# Designing an antibody Fv against ribosomal protein bL17

A lone histidine sits in a largely helical site on large ribosomal subunit protein bL17, where both the heavy chain (HC) and light chain (LC) of an antibody Fv meet it.

Target: MPGTRKLGRDTAHRTAMLRGMVTFLLENGKIETTVTRAKEVRSLTEKLITLAQENNLHNQRMALSFITKEDVTHKLFSEIAPKYADRKGGYTRITKIGPRRGDAAEMAIIELI

Starting design: VH: DVQLQESGPSLVKPSQTLSLTCSVTGDSIDNKVSSWIRKFPGNRLEYMGFVFIPGMYDYNPSLKSRISITRDTSKNQYYLDLNSVTTEDTATYYCANDQLSYWGQGTLVTVSA VL: DIVLTQSPATLSVTPGNSVSLSCRASQSVINQLHWYQQKSHESPRLLIKYASTLMSGIPSRFSGSGSGTDFTLSINSVETEDFGMYFCQQDSSDPITFGGGTKLEIK

Structure prediction before any mutation:
């Protein structure tokens, strides 16, 4: 496949998880996860929102290569990105909500502003 | 002001790998689509491909598995590797950023025995 | 691949006159047709996006029109600085493709 590098197993699983979490955040407006994952999801989500500021078919096809649901991709371009037309980044907020029971992982909510 | 500068060899022998670097100043490549385009003798332009966030890249089918476009956001640089070149790959190579909004000055690469 | 056919290949004009450059697509690109200028030894310069949106810093004597398959770049009262190559580009369908160019030269 053009441009594809073989990823390590942990990297491939992590990439798939991040794609799913970014798609969920765009679909539902917020997601609860660990602080570490929230920061990664923020980085990817904000780059996709910035890409979607220019609504053309090429950008839609690019976003479809990452976002796992077609209706969420359309929502990104038609509803989500237009809300931030006057911004350059800062489309999300992370709120720390303390450690999780069990493994005590530091938890957060990441949400679209 | 955004500026792009291509760098690399001007002469490459057939069957070798052509490797070019695009250095970007005045803006971050982190949230921008990074592309390579080439212009053949006779002024024909060919879009080669792009790279963006992890997992988001694509290449012109005409180049198939010969091409790789990668980036290093910490250096604000991105790269073209074109394997197994022939004399037909002789062209002026341009890097462009932000949906082909900003182009470098181009670098002529000659493939000759 | 979408083929963009530009005509004429060369257009000779006396400064002060107006010209129109044609770009025709092999299938509809809706309005996803963009125009570039490239002078000798310079980088391409984006003039017009989405058929008709003039980019910031581009003189108002440039304008674009068209949709679907037929597009026109117009230069009202050509100036000596306008001579060079003009390309159209589409991003409606992958891969991105460019037209063959029109050379605008002094008559």
């Amino acid at each position: 496949m053009p441009g594809t590098r073989k990823l390590g197993r942990d990297t491939a699983h992590r990439t798939a998880m991040l794609r799913g979490m970014v798609t969920f955040l765009l679909e539902n407006g917020k997601i609860e996860t660990t602080v570490t994952r929230a920061k990664e999801v923020r980085s990817l989500t904000e780059k996709l929102i910035t890409l979607a500021q220019e609504n053309n078919l090429h950008n839609q096809r690019m976003a479809l290569s990452f976002i796992t649901k077609e209706d969420v991709t359309h929502k990104l371009f038609s509803e989500i990105a237009p809300k931030y037309a006057d911004r350059k980044g800062g489309y999300t907020r992370i709120t720390k909500i303390g450690p999780r029971r069990g493994d005590a992982a530091e938890m957060a909510i990441i949400e679209l502003i | 002001d955004v500026q792009l500068q291509e760098s690399g060899p001007s002469l490459v022998k057939p069957s070798q790998t052509l490797s070019l670097t695009c250095s970007v100043t005045g803006d971050s490549i982190d949230n921008k689509v990074s592309s390579w385009i080439r212009k053949f003798p006779g002024n024909r332009l060919e879009y080669m491909g792009f790279v963006f966030i992890p997992g988001m890249y694509d290449y012109n089918p005409s180049l198939k598995s010969r091409i790789s476009i990668t980036r290093d956001t910490s250096k604000n640089q991105y790269y073209l590797d074109l394997n197994s070149v022939t004399t037909e790959d002789t062209a002026t190579y341009y890097c462009a950023n932000d949906q082909l909004s900003y182009w470098g000055q181009g670098t002529l690469v000659t493939v000759s025995a | 691949d979408i083929v963009l056919t530009q005509s004429p290949a060369t257009l000779s004009v006396t400064p002060g006159n107006s010209v129109s450059l044609s770009c025709r697509a092999s299938q509809s690109v809706i309005n996803q047709l963009h125009w570039y200028q490239q002078k000798s030894h310079e980088s391409p310069r984006l003039l017009i996006k989405y058929a008709s949106t003039l980019m910031s810093g581009i003189p108002s004597r440039f304008s674009g029109s068209g949709s679907g398959t037929d597009f026109t770049l117009s230069i009202n009262s050509v100036e000596t600085e306008d001579f060079g190559m003009y390309f159209c580009q589409q991003d409606s369908s992958d891969p991105i493709t460019f037209g063959g160019g029109t050379k605008l030269e002094i008559k």

Every structure and outcome here is computed; none has been measured. Binder residues carry HC or LC, unprefixed residues are the target's, and numbering is sequential along each chain, with no antibody scheme applied.

That histidine, H58, touches HC F50, LC D91 and LC I96. The HC also covers K47 and a hydrophobic patch of L44, L48, L51, M62 and F66, while the LC makes polar contacts with E54, N56 and R61. Each candidate is built from and compared with the reference, the best design so far.

## Candidate 1: HC D to Q at position 30, LC Y to H at position 50

Do these mutations confer improved recognition of the target?

Prediction: No, recognition worsens greatly, and the starting design remains the reference. HC D30 forms a salt bridge with K47, while LC Y50 lies against E54 and N56 and hydrogen-bonds to both. Glutamine lacks the charge and histidine has less reach. Either could matter, but the candidate cannot be placed reliably on the target.

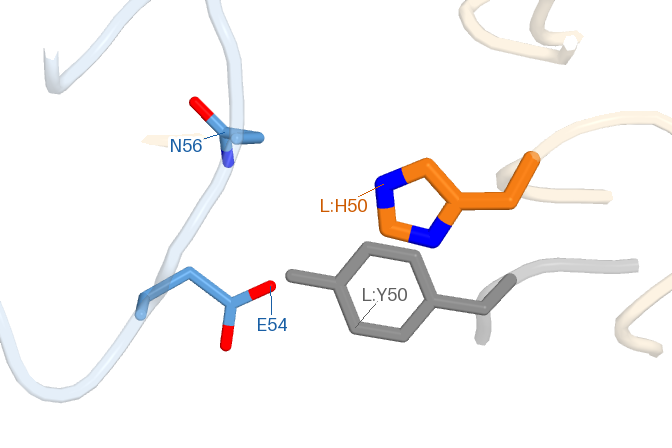
LC Y to H at position 50 near E54 and N56, with the old side chain gray, the new one orange and target residues blue. Throughout, dashed lines are the polar contacts of just the one model drawn; the text counts only contacts that most of the models share.

## Candidate 2: LC I to L at position 30

Claim: this candidate and the reference bind about equally. True or false?

Prediction: False; the candidate binds worse and is dropped. LC I30 only grazes L57, and the leucine version has no dependable pose. The contacts do not explain the loss.

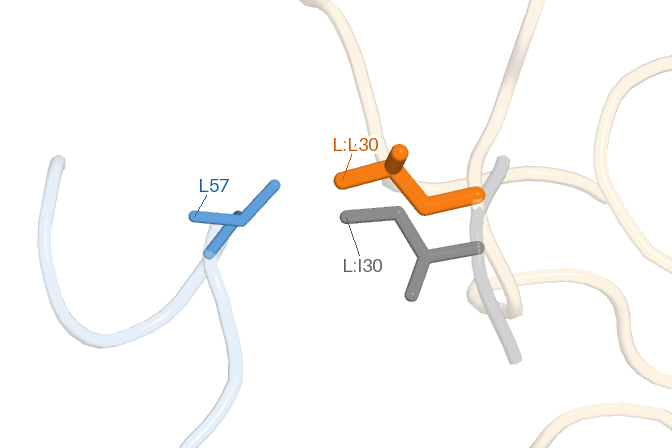
LC I to L at position 30, beside L57.

## Candidate 3: HC F to Y at position 52, LC S to A at position 92

Does the Fv bind better with these mutations?

Prediction: Yes, better, and both enter the reference. HC Y52 keeps the ring's contacts with K47 and L51 and adds a hydrogen bond to the K47 backbone. LC position 92 bonds to R61 through its backbone with either side chain. The new hydroxyl is a plausible contributor, though neither mutation is tested alone.

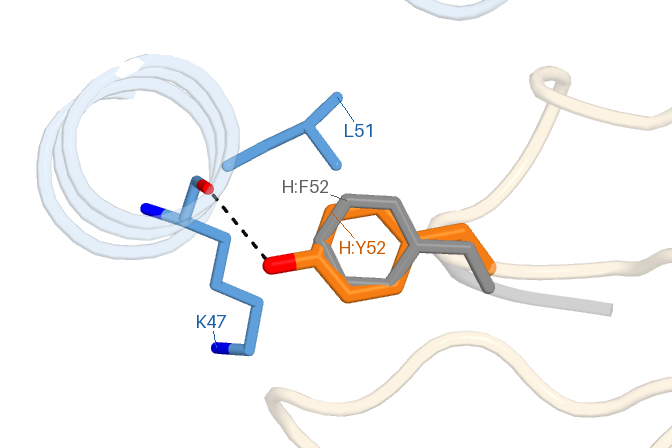
HC F to Y at position 52, with K47 and L51.

## Candidate 4: HC F to D at position 50, HC G to S at position 55

Do these mutations disrupt association with the target?

Prediction: Yes, severely, so neither is kept. In the reference, HC F50 rests on M62 and the HC G55 backbone hydrogen-bonds to R19. No reliable complex emerges for the candidate. Aspartate may be costly to bury against methionine, and serine may restrict a loop shape that glycine allows.

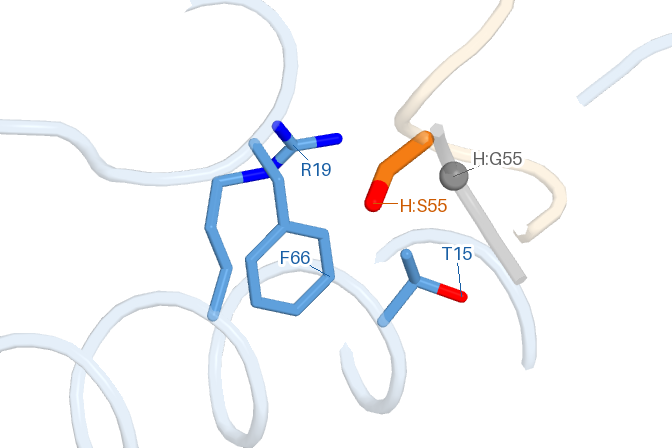
HC G to S at position 55, overlaid on the reference pose near T15, R19 and F66.

## Candidate 5: HC Y to R at position 52, HC G to P at position 55

Does this pair improve recognition?

Prediction: No, recognition worsens greatly, and the reference stands. With the new pose uncertain, chemistry offers two possibilities. Arginine replaces the ring on K47 and L51 with a positive charge near a lysine. Proline constrains the backbone where HC G55 bonds to R19.

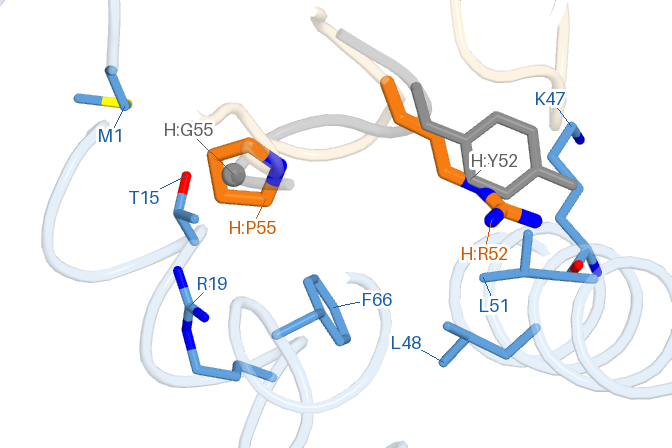
HC Y to R at position 52 and G to P at position 55, overlaid on the reference pose near R19, K47 and L51.

## Candidate 6: LC D to M at position 91

Claim: this candidate and the reference bind about equally. True or false?

Prediction: False; the candidate binds better and becomes the reference. LC M91 retains the H58 contact and a backbone hydrogen bond to R61, and also reaches N56. A longer, neutral side chain probably tolerates burial here better than a carboxylate. Elsewhere, HC F50 gains contact with H58 and HC Y52 with M62, while HC G55 loses its bond to R19.

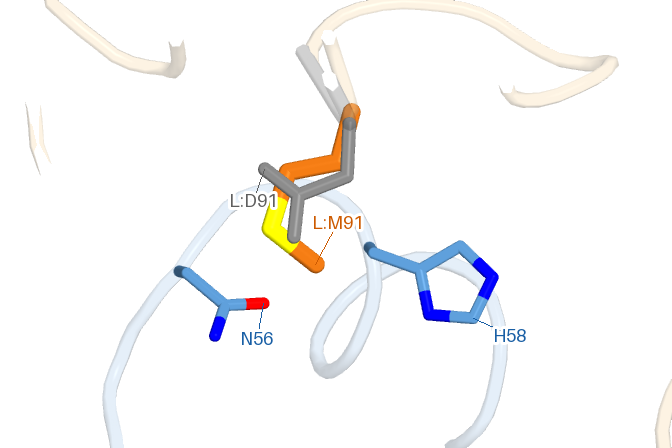
LC D to M at position 91, with N56 and H58.

## Candidate 7: LC I to Q at position 30, LC D to R at position 94

Does the Fv bind better with this pair?

Prediction: No, far worse, and both are discarded. LC position 30 brushes L57 either way. LC R94 still touches R61, but a salt bridge gives way to like charges, a likely penalty. HC Q99 gains contacts with E54 and N56, while HC Y52 leaves M62 and LC M91 trades its backbone bond from R61 to H58. Either mutation may contribute.

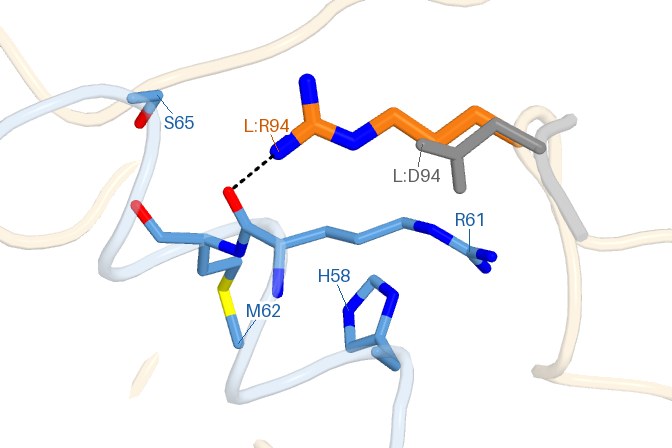
LC D to R at position 94, with H58, R61, M62 and S65.

## Candidate 8: HC M to Q at position 56

Does this mutation disrupt association?

Prediction: Yes, severely, so the reference is unchanged. HC M56 nestles among L48, L51, M62 and F66, whereas the glutamine version finds no trustworthy pose. The two side chains are similar in size, which suggests that this oily patch rejects the polar amide.

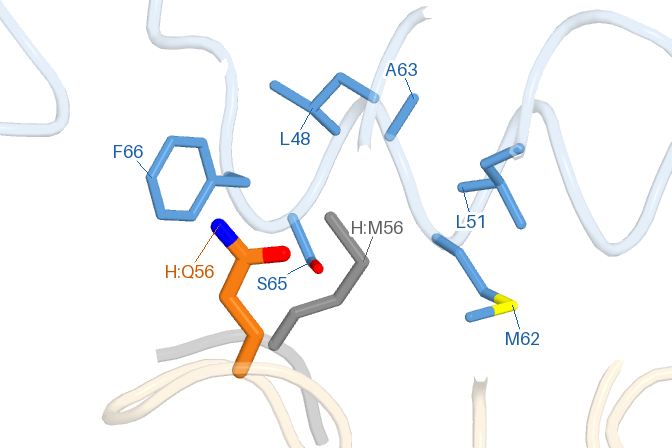
HC M to Q at position 56, overlaid on the reference pose among L48, L51, M62 and F66.

## Candidate 9: HC Y to F at position 52, LC A to S at position 92

Do these reversions confer improved recognition?

Prediction: No, recognition worsens, and they are dropped. HC F52 still meets K47 and L51 but loses M62 and the bond to the K47 backbone. LC S92 keeps its backbone bond to R61, although nearby LC contacts rearrange. This agrees with candidate 3, again without separating the two positions.

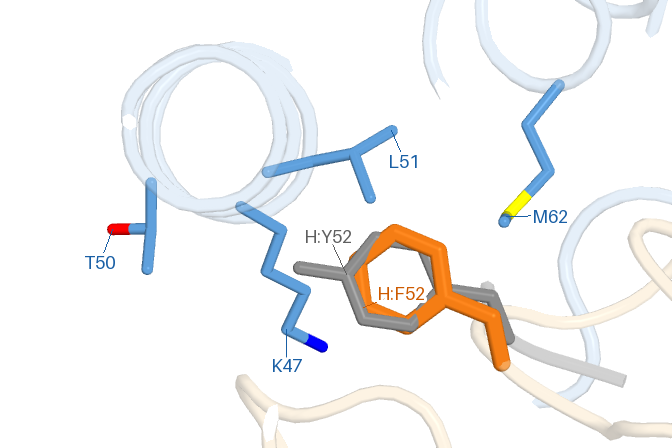
HC Y to F at position 52, with K47, T50, L51 and M62.

## Candidate 10: HC I to M at position 53, HC M to I at position 56

Claim: this candidate and the reference bind about equally. True or false?

Prediction: False; the candidate binds better and is the new reference. HC M53 touches L44, K47, L48 and F66, as isoleucine does. HC I56 keeps M62 and F66 but gives up L48 and L51. Both positions stay hydrophobic and may fit better together, though the contacts alone do not explain the gain.

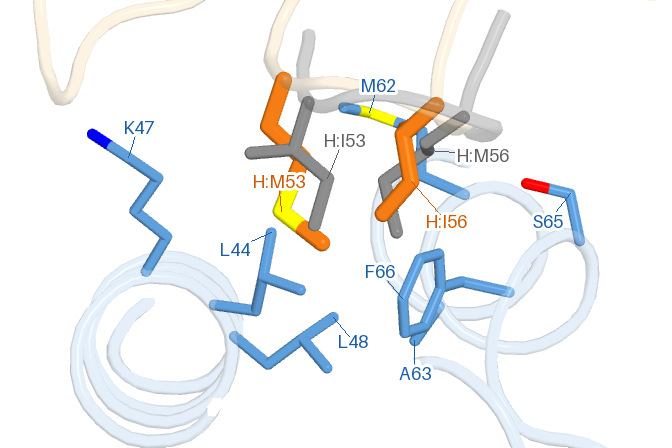
HC I to M at position 53 and M to I at position 56, with L44, K47, L48, M62 and F66.

## Candidate 11: LC K to S at position 49, LC Y to F at position 50

Does the Fv bind better with these mutations?

Prediction: No, far worse, so neither is carried forward. Serine cannot reproduce the salt bridge from LC K49 to E54, and phenylalanine lacks the hydroxyl that LC Y50 offers E54 and N56. The new pose is unresolved, but leaving these polar residues without partners is a likely cost.

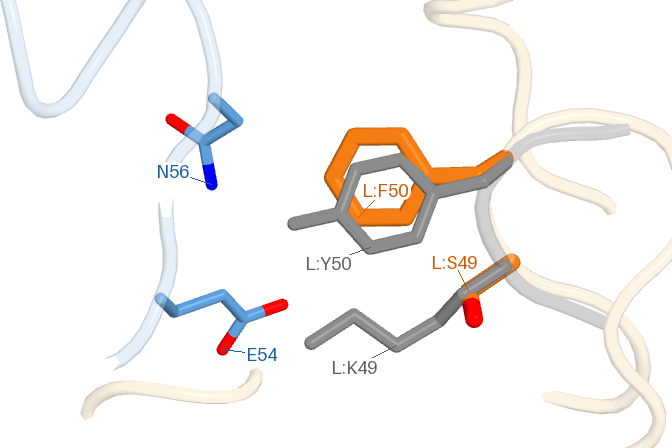
LC K to S at position 49 and Y to F at position 50, overlaid on the reference pose beside E54 and N56.

## Candidate 12: HC N to D at position 31, HC Y to E at position 57

Does this pair disrupt association?

Prediction: No, association is essentially unaffected, and the reference stays. HC N31 hydrogen-bonds to K47, whereas HC D31 merely skims T50, so that bond appears dispensable. HC position 57 makes no lasting target contact with either residue, which may explain its tolerance.

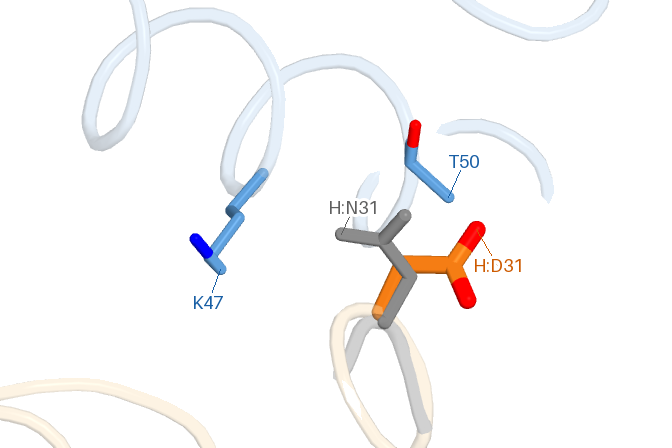
HC N to D at position 31, with K47 and T50.

## Candidate 13: HC P to W at position 54

Does this mutation improve recognition?

Prediction: No, recognition worsens greatly, and proline is retained. HC P54 lightly touches L44 and F66. Tryptophan presses against both and L48, but the Fv shifts. Contacts form with P2 and R5, while HC Y52 loses its hold on K47 and HC M53 leaves L44. The bulky ring seems to win its place at its neighbours' expense.

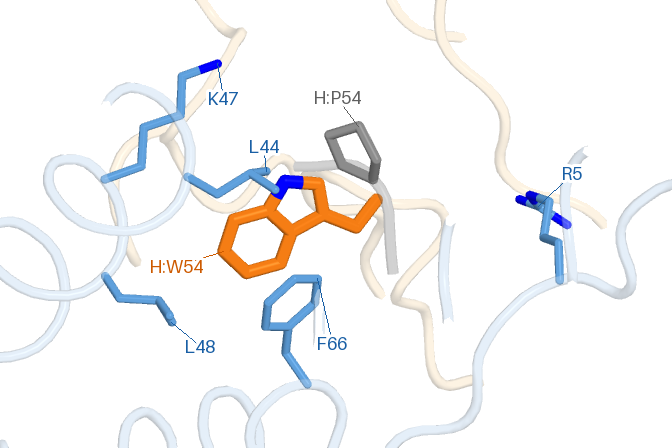
HC P to W at position 54, with R5, L44, K47, L48 and F66.

## Candidate 14: HC P to D at position 54, LC A to W at position 92

Claim: this candidate and the reference bind about equally. True or false?

Prediction: False; the candidate binds far worse and is set aside. Aspartate would bring charge near L44 and F66 and loosen the loop, while tryptophan might crowd the backbone bond from LC A92 to R61. Without a credible pose, both remain conjectures.

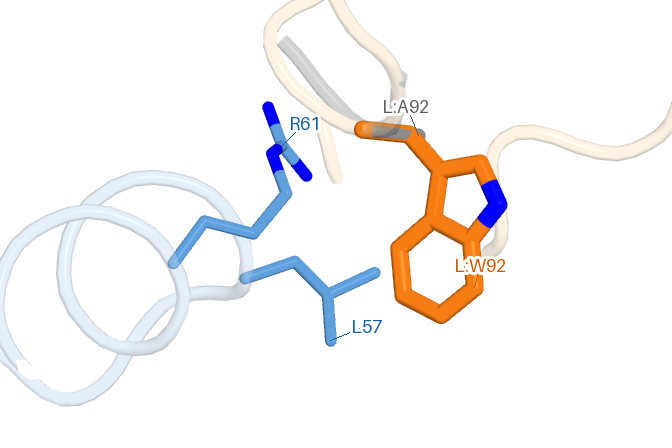
LC A to W at position 92, overlaid on the reference pose near L57 and R61.

## Candidate 15: HC D to Q at position 30, LC M to L at position 91

Does the Fv bind better with this pair?

Prediction: No, about the same, so the reference holds. HC Q30 loses the salt bridge to K47 but keeps a backbone bond to it. LC L91 preserves the H58 and R61 contacts and touches N56, apparently standing in for methionine. Tolerance of HC Q30 casts suspicion on LC H50 in candidate 1, although the backgrounds differ.

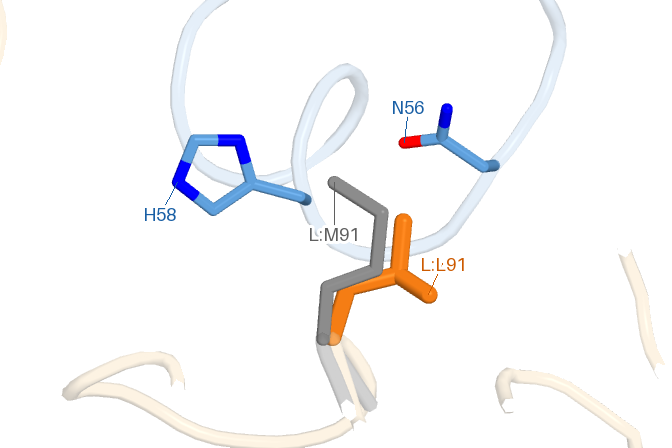
LC M to L at position 91, with N56 and H58.

## Candidate 16: LC Q to E at position 32, LC M to D at position 91

Do these mutations disrupt association?

Prediction: Yes, severely, and both are rejected. LC Q32 lies on L57 and hydrogen-bonds to its backbone, but charged glutamate cannot donate such a bond. Aspartate beside H58 also undoes the change favored in candidate 6. Both may hurt, though the candidate's placement is uncertain.

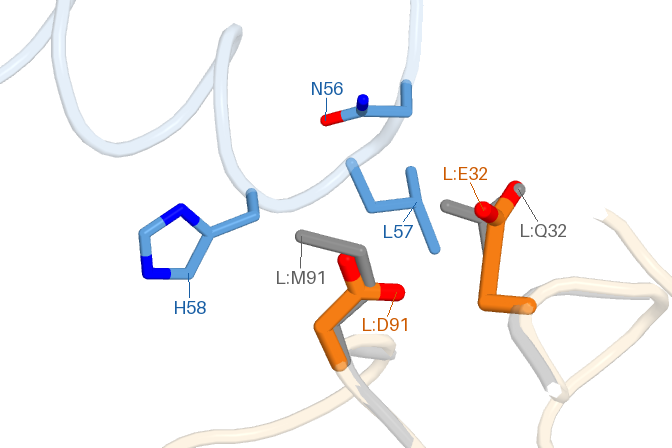
LC Q to E at position 32 and M to D at position 91, overlaid on the reference pose near N56, L57 and H58.

## Candidate 17: HC F to W at position 50, LC Y to I at position 50

Does this pair confer improved recognition?

Prediction: No, recognition worsens greatly, and neither is kept. HC W50 still meets H58 and M62, but LC I50 loses touch with E54 and N56. The LC K49 salt bridge to E54 and the LC Q32 bond to L57 also vanish. This points toward the missing tyrosine without clearing the tryptophan.

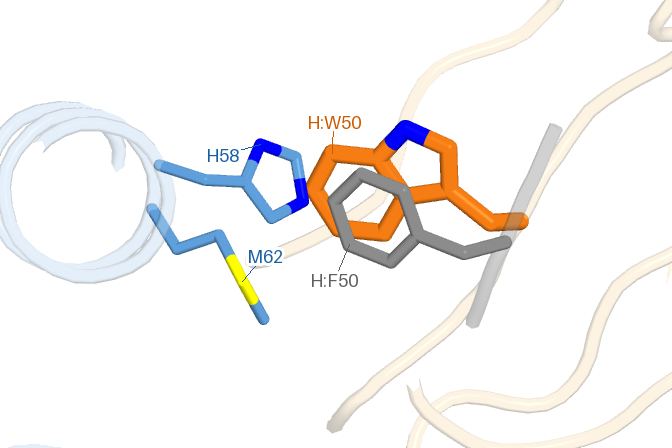
HC F to W at position 50, with H58 and M62.

## The final design

Candidate 10 is the best overall and is predicted to bind far better than the start, with a confidently modelled interface. It carries HC Y52, HC M53, HC I56, LC M91 and LC A92.

Final sequence: VH: DVQLQESGPSLVKPSQTLSLTCSVTGDSIDNKVSSWIRKFPGNRLEYMGFVYMPGIYDYNPSLKSRISITRDTSKNQYYLDLNSVTTEDTATYYCANDQLSYWGQGTLVTVSA VL: DIVLTQSPATLSVTPGNSVSLSCRASQSVINQLHWYQQKSHESPRLLIKYASTLMSGIPSRFSGSGSGTDFTLSINSVETEDFGMYFCQQMASDPITFGGGTKLEIK

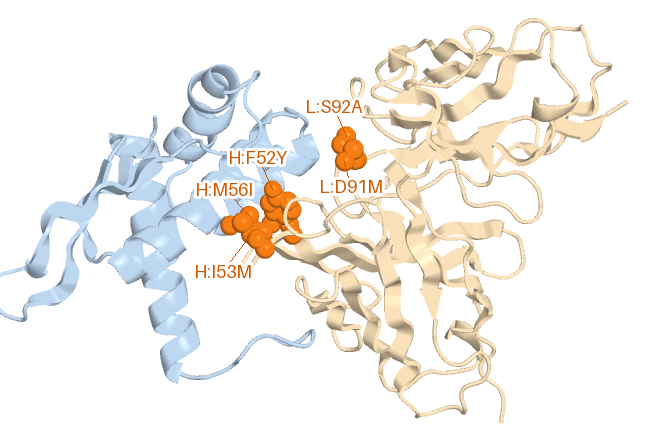
The final complex, with the target pale blue, the binder pale orange and side chains that differ from the start as orange spheres.

## What bL17 wants from a binder

On the hydrophobic patch, the predictions favor nonpolar side chains: HC M53 and HC I56 together, with HC F50 spanning H58 and M62. Tyrosine at HC position 52 combines packing with a bond to the K47 backbone, and compact HC P54 suits the patch's edge.

Beside H58, they favor methionine or leucine at LC position 91. Around it they favor polar partners: LC K49 and LC Y50 for E54 and N56, LC Q32 for the L57 backbone, and acidic LC D94 for R61. Every candidate replacing LC Y50 fares far worse, though each carries a second mutation. The side chains at HC positions 30, 31 and 57 appear more forgiving.

The predictions argue against polar or charged groups on the hydrophobic patch, aspartate at LC position 91, positive charge facing K47 or R61, and bulk at HC position 54.